Scientist: The target is an addiction module antitoxin from Tolypothrichaceae, and the binder is a nanobody. Residue numbers simply count along each chain as shown.
Target sequence: MTESGPLALRITKSARKDLIDLLFKFFKQVMTKILLLPENPRPQDYKQLKGYSGVYRVNSGEYRILYTILEDAIEVFRVGKRNDDEVYENL
Starting nanobody: QVQLQESGGGLVQAGGSLRLSCAVSGITFSTYFMYWYRQAPGKQRELVAIIAFNGVTLYADSAKGRFTISRDNTKNTVYLQMDNLKPEDTAVYYCNAWNLSGDYWGQGTQVTVSS

This is the structural model for those sequences.
Amino acid sequence: MTESGPLALRITKSARKDLIDLLFKFFKQVMTKILLLPENPRPQDYKQLKGYSGVYRVNSGEYRILYTILEDAIEVFRVGKRNDDEVYENL
Amino acid sequence: QVQLQESGGGLVQAGGSLRLSCAVSGITFSTYFMYWYRQAPGKQRELVAIIAFNGVTLYADSAKGRFTISRDNTKNTVYLQMDNLKPEDTAVYYCNAWNLSGDYWGQGTQVTVSS
Repeated sequence: MTESGPLALRITKSARKDLIDLLFKFFKQVMTKILLLPENPRPQDYKQLKGYSGVYRVNSGEYRILYTILEDAIEVFRVGKRNDDEVYENL
Repeated sequence: QVQLQESGGGLVQAGGSLRLSCAVSGITFSTYFMYWYRQAPGKQRELVAIIAFNGVTLYADSAKGRFTISRDNTKNTVYLQMDNLKPEDTAVYYCNAWNLSGDYWGQGTQVTVSS
């Protein structure tokens, strides 16, 4: 282990399902945001989710990416449309 | 002109290994996300692996633990090391370079795994 890397990236089963359900062109845009989080866990558009300590979100177009920042990892647990109550389901 | 040239495919017996390469020219390689996709006959093209310019990787479940994506920004090349190959890995493998400025694909390289 000769280099210091970014935080590990973990994507939960539910987030993987959310990603599979995306239209092809939005998948790459959403994945771009996700893959940059380990290097920059708090990008300029991040916000803490109101009412949920330690839960953060960033946007990719009309999609919202929900994640937590752990000591050694970023964990993405939901992806959904910004105004869709489904993205907040089972938080 | 943007060119993505895959190589390293071929015929291999089950349990064997192959290393695919994709040499890229005509773009600023270090700013692109690199993807490997594959497509078997009669099936939809599917993601195999992604490597971001910052080194973060992601694998499809079918590839995890057996395949390794890597990149060498000094050679403008992305690799896919494929170990413990199975007949269901038989497909044309495509290299893809993507960022907000462009979306470029190689012509593909055939991988055939015999039992």

Where does the starting design sit?

Colleague: Mostly on a helical stretch of the target running from Phe24 to Glu39, with Leu9 and Ile11 of a neighboring strand at the edge. The middle is greasy: the binder's Phe33 lies against the target's Thr32, Leu35 and Leu36, Ile50 against Met31 and Leu35, Val56 against Leu9, Leu35 and Pro38, and Leu58 against Ile11 and Met31. One side is basic. There the target's Lys28 meets the binder's Tyr35, Tyr37, Asn96, Trp98 and Asp103, the last through a salt bridge. At the other end, the binder's Asn54 hydrogen-bonds to the target's Glu39. All of this, structures and rankings alike, is computed; nobody has measured any of it.

Scientist: The first substitution is phenylalanine 53 to tyrosine, in CDR2. In the starting design, Phe53 rests on the target's Leu36. What happens?

Colleague: It ranks better than the start and becomes the running best. Tyr53 still rests on Leu36, and the backbone of the binder's Tyr59 gains a hydrogen bond to the target's Arg16. Tyrosine keeps the aromatic ring and adds a polar hydroxyl, which may suit a spot where greasy Leu36 lies close to charged Glu39.

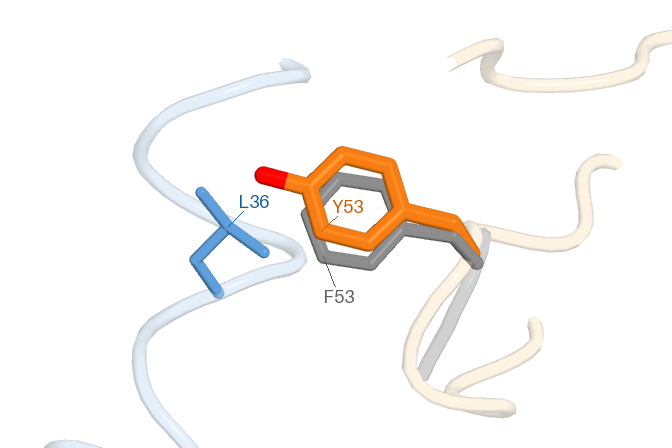
Phenylalanine 53 to tyrosine, with the target's Leu36; the old side chain is gray, the new one orange and the target blue. In every panel, a dashed line is a polar contact in that particular model; the text goes by what most predictions agree on, which may be fewer bonds.

Scientist: Next door, alanine 52 to tyrosine. Ala52 is small and only grazes the target's Leu35. Does a large ring do more there?

Colleague: Predicted affinity decreases sharply, so the running best stays. The model finds no reliable placement for this design, which leaves no new contacts to interpret. The likely reason is size: a tyrosine is far bulkier than the alanine it replaces.

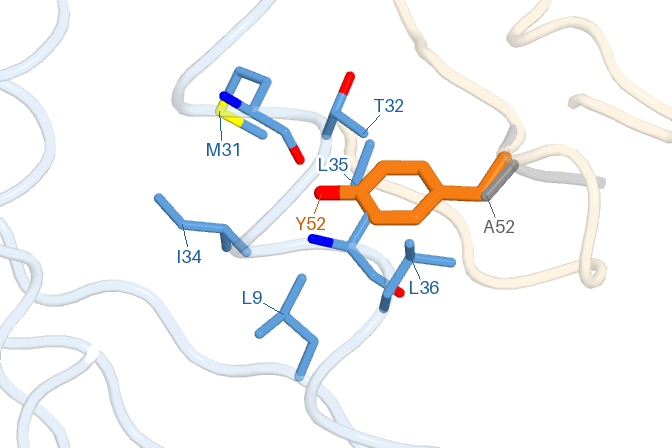
Alanine 52 to tyrosine, laid onto the earlier design's pose, with target residues including Met31, Leu35 and Leu36.

Scientist: Back at position 53, tyrosine 53 to tryptophan. The residue being replaced touches the target's Leu36.

Colleague: This design is far inferior by the score, and Tyr53 is kept. Again the model cannot settle on a trustworthy arrangement. Tryptophan is larger than tyrosine and lacks its hydroxyl, and either difference could be behind the drop.

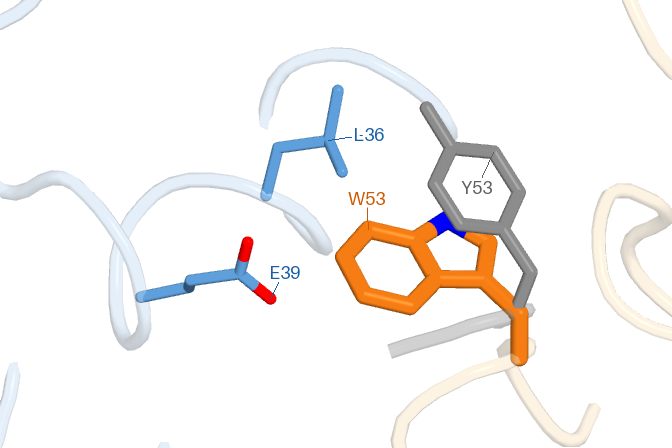
Tyrosine 53 to tryptophan, with the target's Leu36 and Glu39.

Scientist: Now CDR1: phenylalanine 33 to asparagine. Phe33 covers the target's Thr32, Leu35 and Leu36.

Colleague: A large predicted loss, and the running best is unchanged. The predicted complex is too uncertain to say what Asn33 touches. Asparagine is smaller and polar, so it probably makes a poor substitute for an aromatic ring against two leucines.

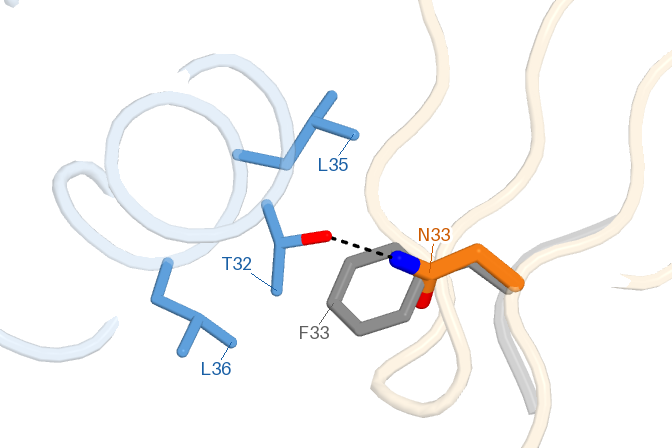
Phenylalanine 33 to asparagine, with the target's Thr32, Leu35 and Leu36.

Scientist: In CDR3, asparagine 96 to lysine. Asn96 hydrogen-bonds to the target's Lys28.

Colleague: The substitution is expected to reduce affinity severely, so Asn96 remains. No dependable pose comes out of the model. Charge offers a simple explanation: a lysine here would bring a second positive charge toward Lys28.

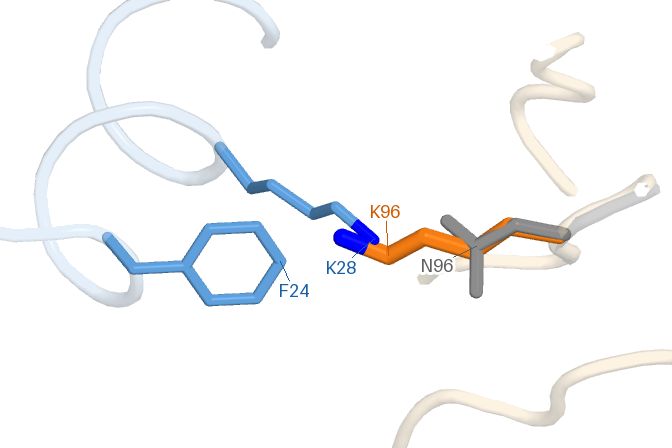
Asparagine 96 to lysine, laid onto the earlier design's pose, with the target's Phe24 and Lys28.

Scientist: Position 53 once more, this time tyrosine 53 to proline.

Colleague: It ranks worse, though the fall is not as steep as with tryptophan. The running best keeps Tyr53. The pose is uncertain here too, so the old contact with the target's Leu36 cannot be counted on. Proline is small and has neither an aromatic ring nor a polar group to offer, which may be why it falls short.

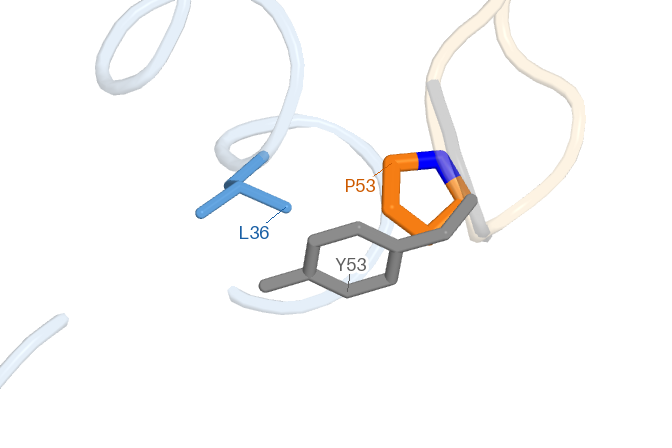
Tyrosine 53 to proline, with the target's Leu36.

Scientist: Then tryptophan 98 to tyrosine, in CDR3. In the running best, Trp98 lies against the target's Lys28 and Gln29.

Colleague: A predicted gain, and this design becomes the running best. The contact list actually shrinks: Tyr98 keeps Lys28 but not Gln29, and the binder's Val56 loses its contact with the target's Leu35. So contacts alone don't account for the improvement. A smaller ring carrying a hydroxyl may simply suit the surroundings of Lys28 better.

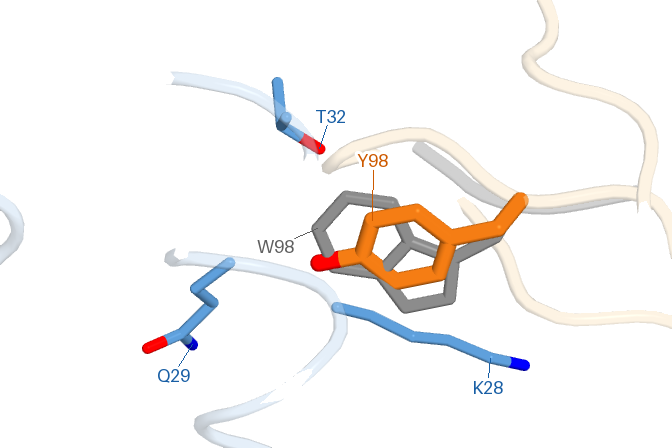
Tryptophan 98 to tyrosine, with the target's Lys28, Gln29 and Thr32.

Scientist: With Tyr98 in place, asparagine 96 to phenylalanine. Asn96 still has its hydrogen bond to the target's Lys28.

Colleague: By the score this is far inferior, and the substitution is dropped. The model gives no firm placement. Phenylalanine's side chain cannot hydrogen-bond, so the link that Asn96 made to Lys28 has no obvious replacement.

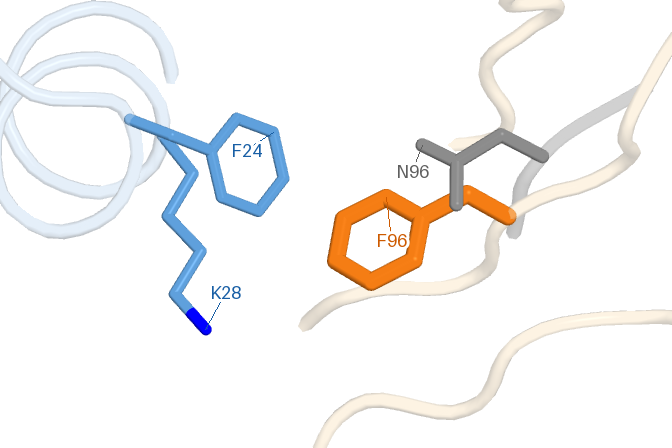
Asparagine 96 to phenylalanine, with the target's Phe24 and Lys28.

Scientist: Phenylalanine 33 to methionine keeps a greasy side chain against the target's Thr32, Leu35 and Leu36. How does it fare?

Colleague: It ranks worse, and Phe33 stays. Met33 still touches Thr32 and Leu35 but no longer Leu36, and the backbone hydrogen bond from the binder's Tyr59 to the target's Arg16 disappears as well. Being greasy is apparently not enough here; the broad aromatic ring seems to cover this patch better.

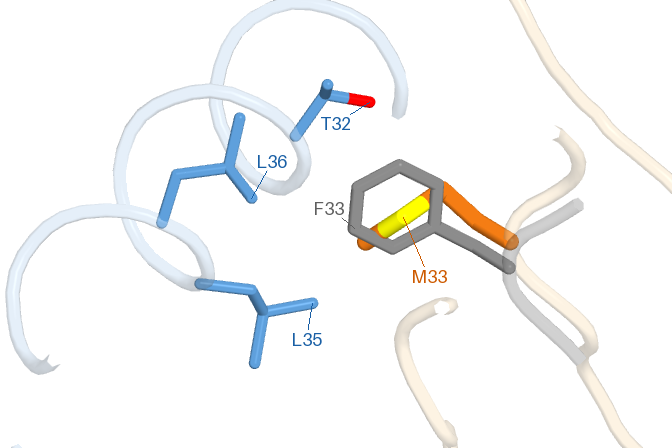
Phenylalanine 33 to methionine, with the target's Thr32, Leu35 and Leu36.

Scientist: Leucine 58 to isoleucine is a subtle substitution in CDR2. Leu58 sits against the target's Ile11 and Met31.

Colleague: The two rank about the same, so the running best keeps Leu58. Ile58 trades Ile11 for Leu9 and Leu35 while holding on to Met31. Both side chains are greasy and equal in size, which fits the lack of any real difference.

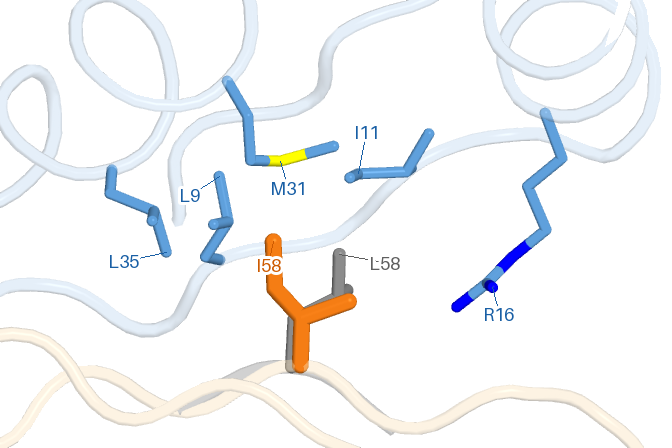
Leucine 58 to isoleucine, with target residues including Leu9, Ile11, Met31 and Leu35.

Scientist: Tyrosine 53 to arginine puts a long, positively charged side chain where the ring touches the target's Leu36.

Colleague: Predicted affinity increases, and Arg53 enters the running best. It gives up Leu36 and turns to the target's Glu39, packing against it and forming a salt bridge. Elsewhere, the binder's Ala52 now touches the target's Leu35, while Asn54 loses its hydrogen bond to Glu39. The pairing of opposite charges is the likeliest source of the gain.

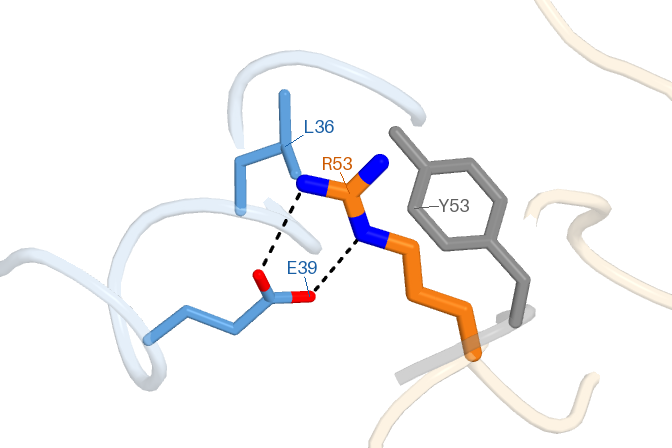
Tyrosine 53 to arginine, with the target's Leu36 and Glu39.

Scientist: Position 58 again, now leucine 58 to tyrosine.

Colleague: This one is expected to reduce affinity, and Leu58 is retained. Yet Tyr58 touches more of the target, reaching Arg16 as well as Ile11 and Met31. The binder's Tyr35 gains a hydrogen bond to Thr32, and Leu47 and Ile50 both reach Phe27; only Tyr37's contact with Lys28 is lost. The contacts don't explain the result. Tyrosine's extra bulk may carry a cost that they don't show.

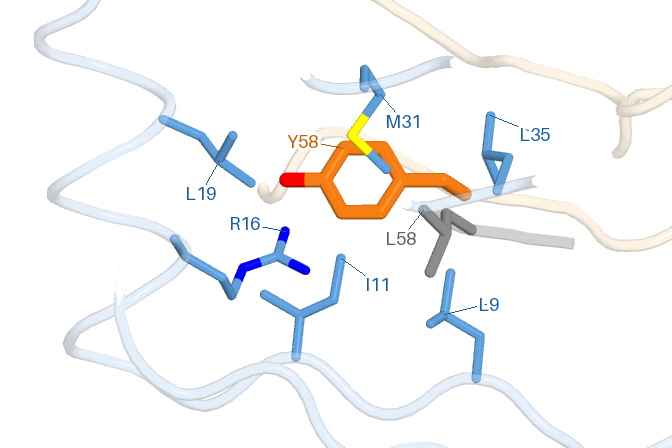
Leucine 58 to tyrosine, with target residues including Ile11, Arg16, Met31 and Leu35.

Scientist: Leucine 100 to glutamate, in CDR3. Does Leu100 touch the target at all?

Colleague: Not steadily, and neither does Glu100, yet the design ranks better and becomes the running best. No other contact with the target changes either, so the interface offers no explanation. The predicted gain is best noted without a mechanism.

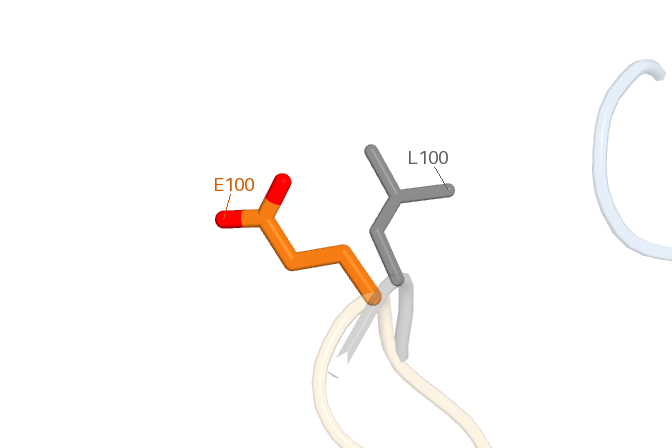
Leucine 100 to glutamate; no target residue is close enough to be drawn.

Scientist: Asparagine 54 to serine, in CDR2. Asn54 now packs against the target's Glu39 without hydrogen-bonding to it.

Colleague: No real change in predicted affinity, so the running best keeps Asn54. Ser54 packs against Glu39 as well. Both side chains are small and polar, and the model treats them as interchangeable here.

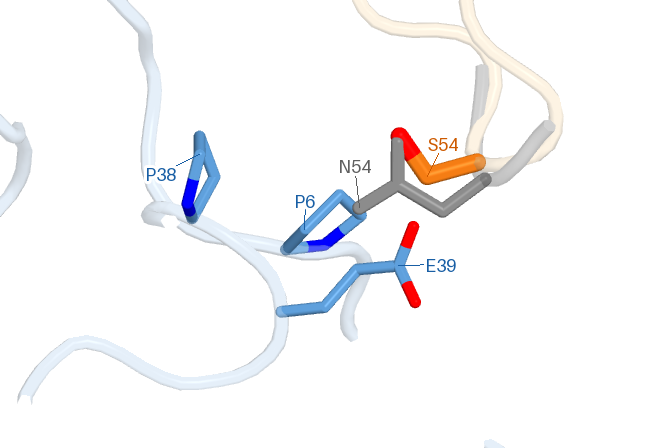
Asparagine 54 to serine, with the target's Pro6, Pro38 and Glu39.

Scientist: Asparagine 96 to phenylalanine comes up again, now with Arg53 and Glu100 also present. Is the answer any different?

Colleague: No, it again ranks far worse, and Asn96 stays. This time there is a pose to read. Phe96 packs on the target's Phe24 and Lys28, the binder's Tyr37 and Trp105 also reach Phe24, and Tyr98 reaches Gln29. In exchange, Asn96's hydrogen bond to Lys28 goes, Tyr35 and Tyr37 lose Lys28, and Leu58 loses Leu9. The added greasy contact apparently doesn't make up for the polar link.

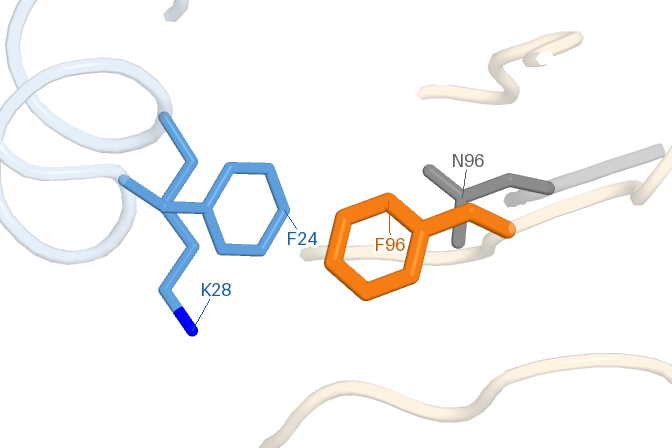
Asparagine 96 to phenylalanine in the later design, with the target's Phe24 and Lys28.

Scientist: Arginine 53 to glycine removes the side chain that pairs with the target's Glu39. What does that do?

Colleague: The design is inferior by the score, and Arg53 is kept. Gly53 has no steady contact with the target. Asn54 regains its hydrogen bond to Glu39, but Ala52 loses Leu35 and Leu58 loses Leu9. Losing the salt bridge is a reasonable explanation, and the hydrogen bond from Asn54 evidently doesn't compensate.

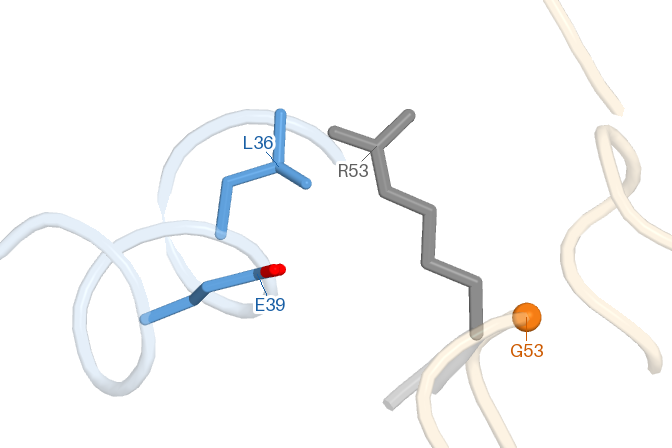
Arginine 53 to glycine, with the target's Leu36 and Glu39.

Scientist: Tyrosine 98 to phenylalanine takes away just a hydroxyl. The ring packs on the target's Lys28.

Colleague: A large predicted loss, so Tyr98 stays. Phe98 still packs on Lys28, but changes appear elsewhere: Arg53 loses its salt bridge with Glu39 and Leu58 loses Leu9, while Tyr37 and Trp105 gain Phe24 and Asn54 gains a hydrogen bond to Glu39. Since the hydroxyl is all that was removed, it seems to matter, though the contacts don't show how.

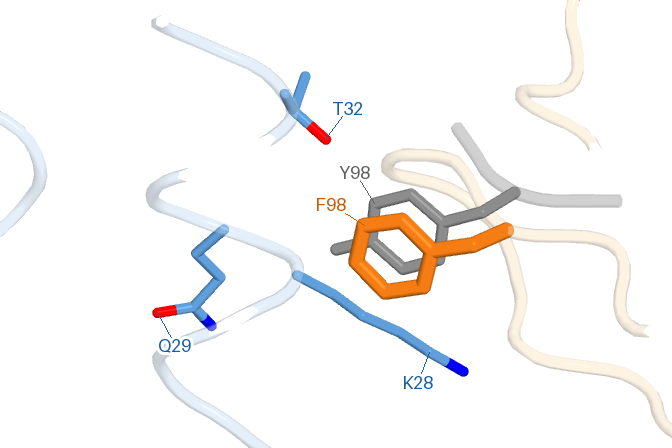
Tyrosine 98 to phenylalanine, with the target's Lys28, Gln29 and Thr32.

Scientist: So which design comes out on top?

Colleague: The one carrying Arg53, Tyr98 and Glu100. It ranks far better than the starting design, and the model is moderately confident in its interface.
Final design: QVQLQESGGGLVQAGGSLRLSCAVSGITFSTYFMYWYRQAPGKQRELVAIIARNGVTLYADSAKGRFTISRDNTKNTVYLQMDNLKPEDTAVYYCNAYNESGDYWGQGTQVTVSS

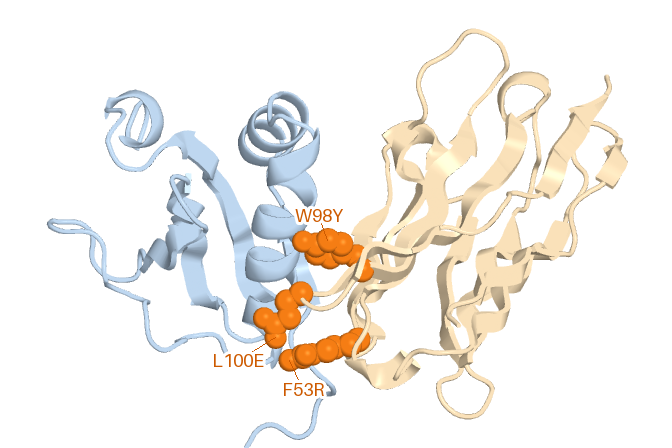
The whole final complex, with the target pale blue, the binder pale orange and the side chains that differ from the start as orange spheres.

Scientist: What does this target want from a binder, then?

Colleague: The predictions favor a greasy center with polar and charged contacts on either side. In the center, position 33 calls for a broad aromatic ring over the target's Thr32, Leu35 and Leu36: methionine is predicted to be weaker and asparagine much weaker. Position 58 suits a mid-sized greasy side chain, leucine or isoleucine, rather than tyrosine. Position 52 is best left small, judging by the one large residue tried. Ile50 and Val56 complete this center, though neither was varied.

Scientist: And the two sides?

Colleague: Toward the target's Glu39, position 53 favors arginine, whose positive charge can pair with the glutamate. Tyrosine is the next best seen there; tryptophan, proline and glycine are all to be avoided. Position 54 accepts asparagine or serine. Around Lys28, keep Asn96, since both lysine and phenylalanine are predicted to cost a great deal, and keep tyrosine at 98, where its hydroxyl seems to count. Asp103 offers Lys28 an opposite charge, but it was never varied, so its importance is untested.

Scientist: And glutamate 100?

Colleague: Favored, but unexplained, as it has no steady contact with the target. The broader lesson is that more contacts don't guarantee a better ranking: tyrosine at 58 adds several and ranks worse, while tyrosine at 98 has fewer than tryptophan and ranks better. Matching size, charge and polarity to each spot looks like the safer guide, and whether any of these designs truly binds remains unknown.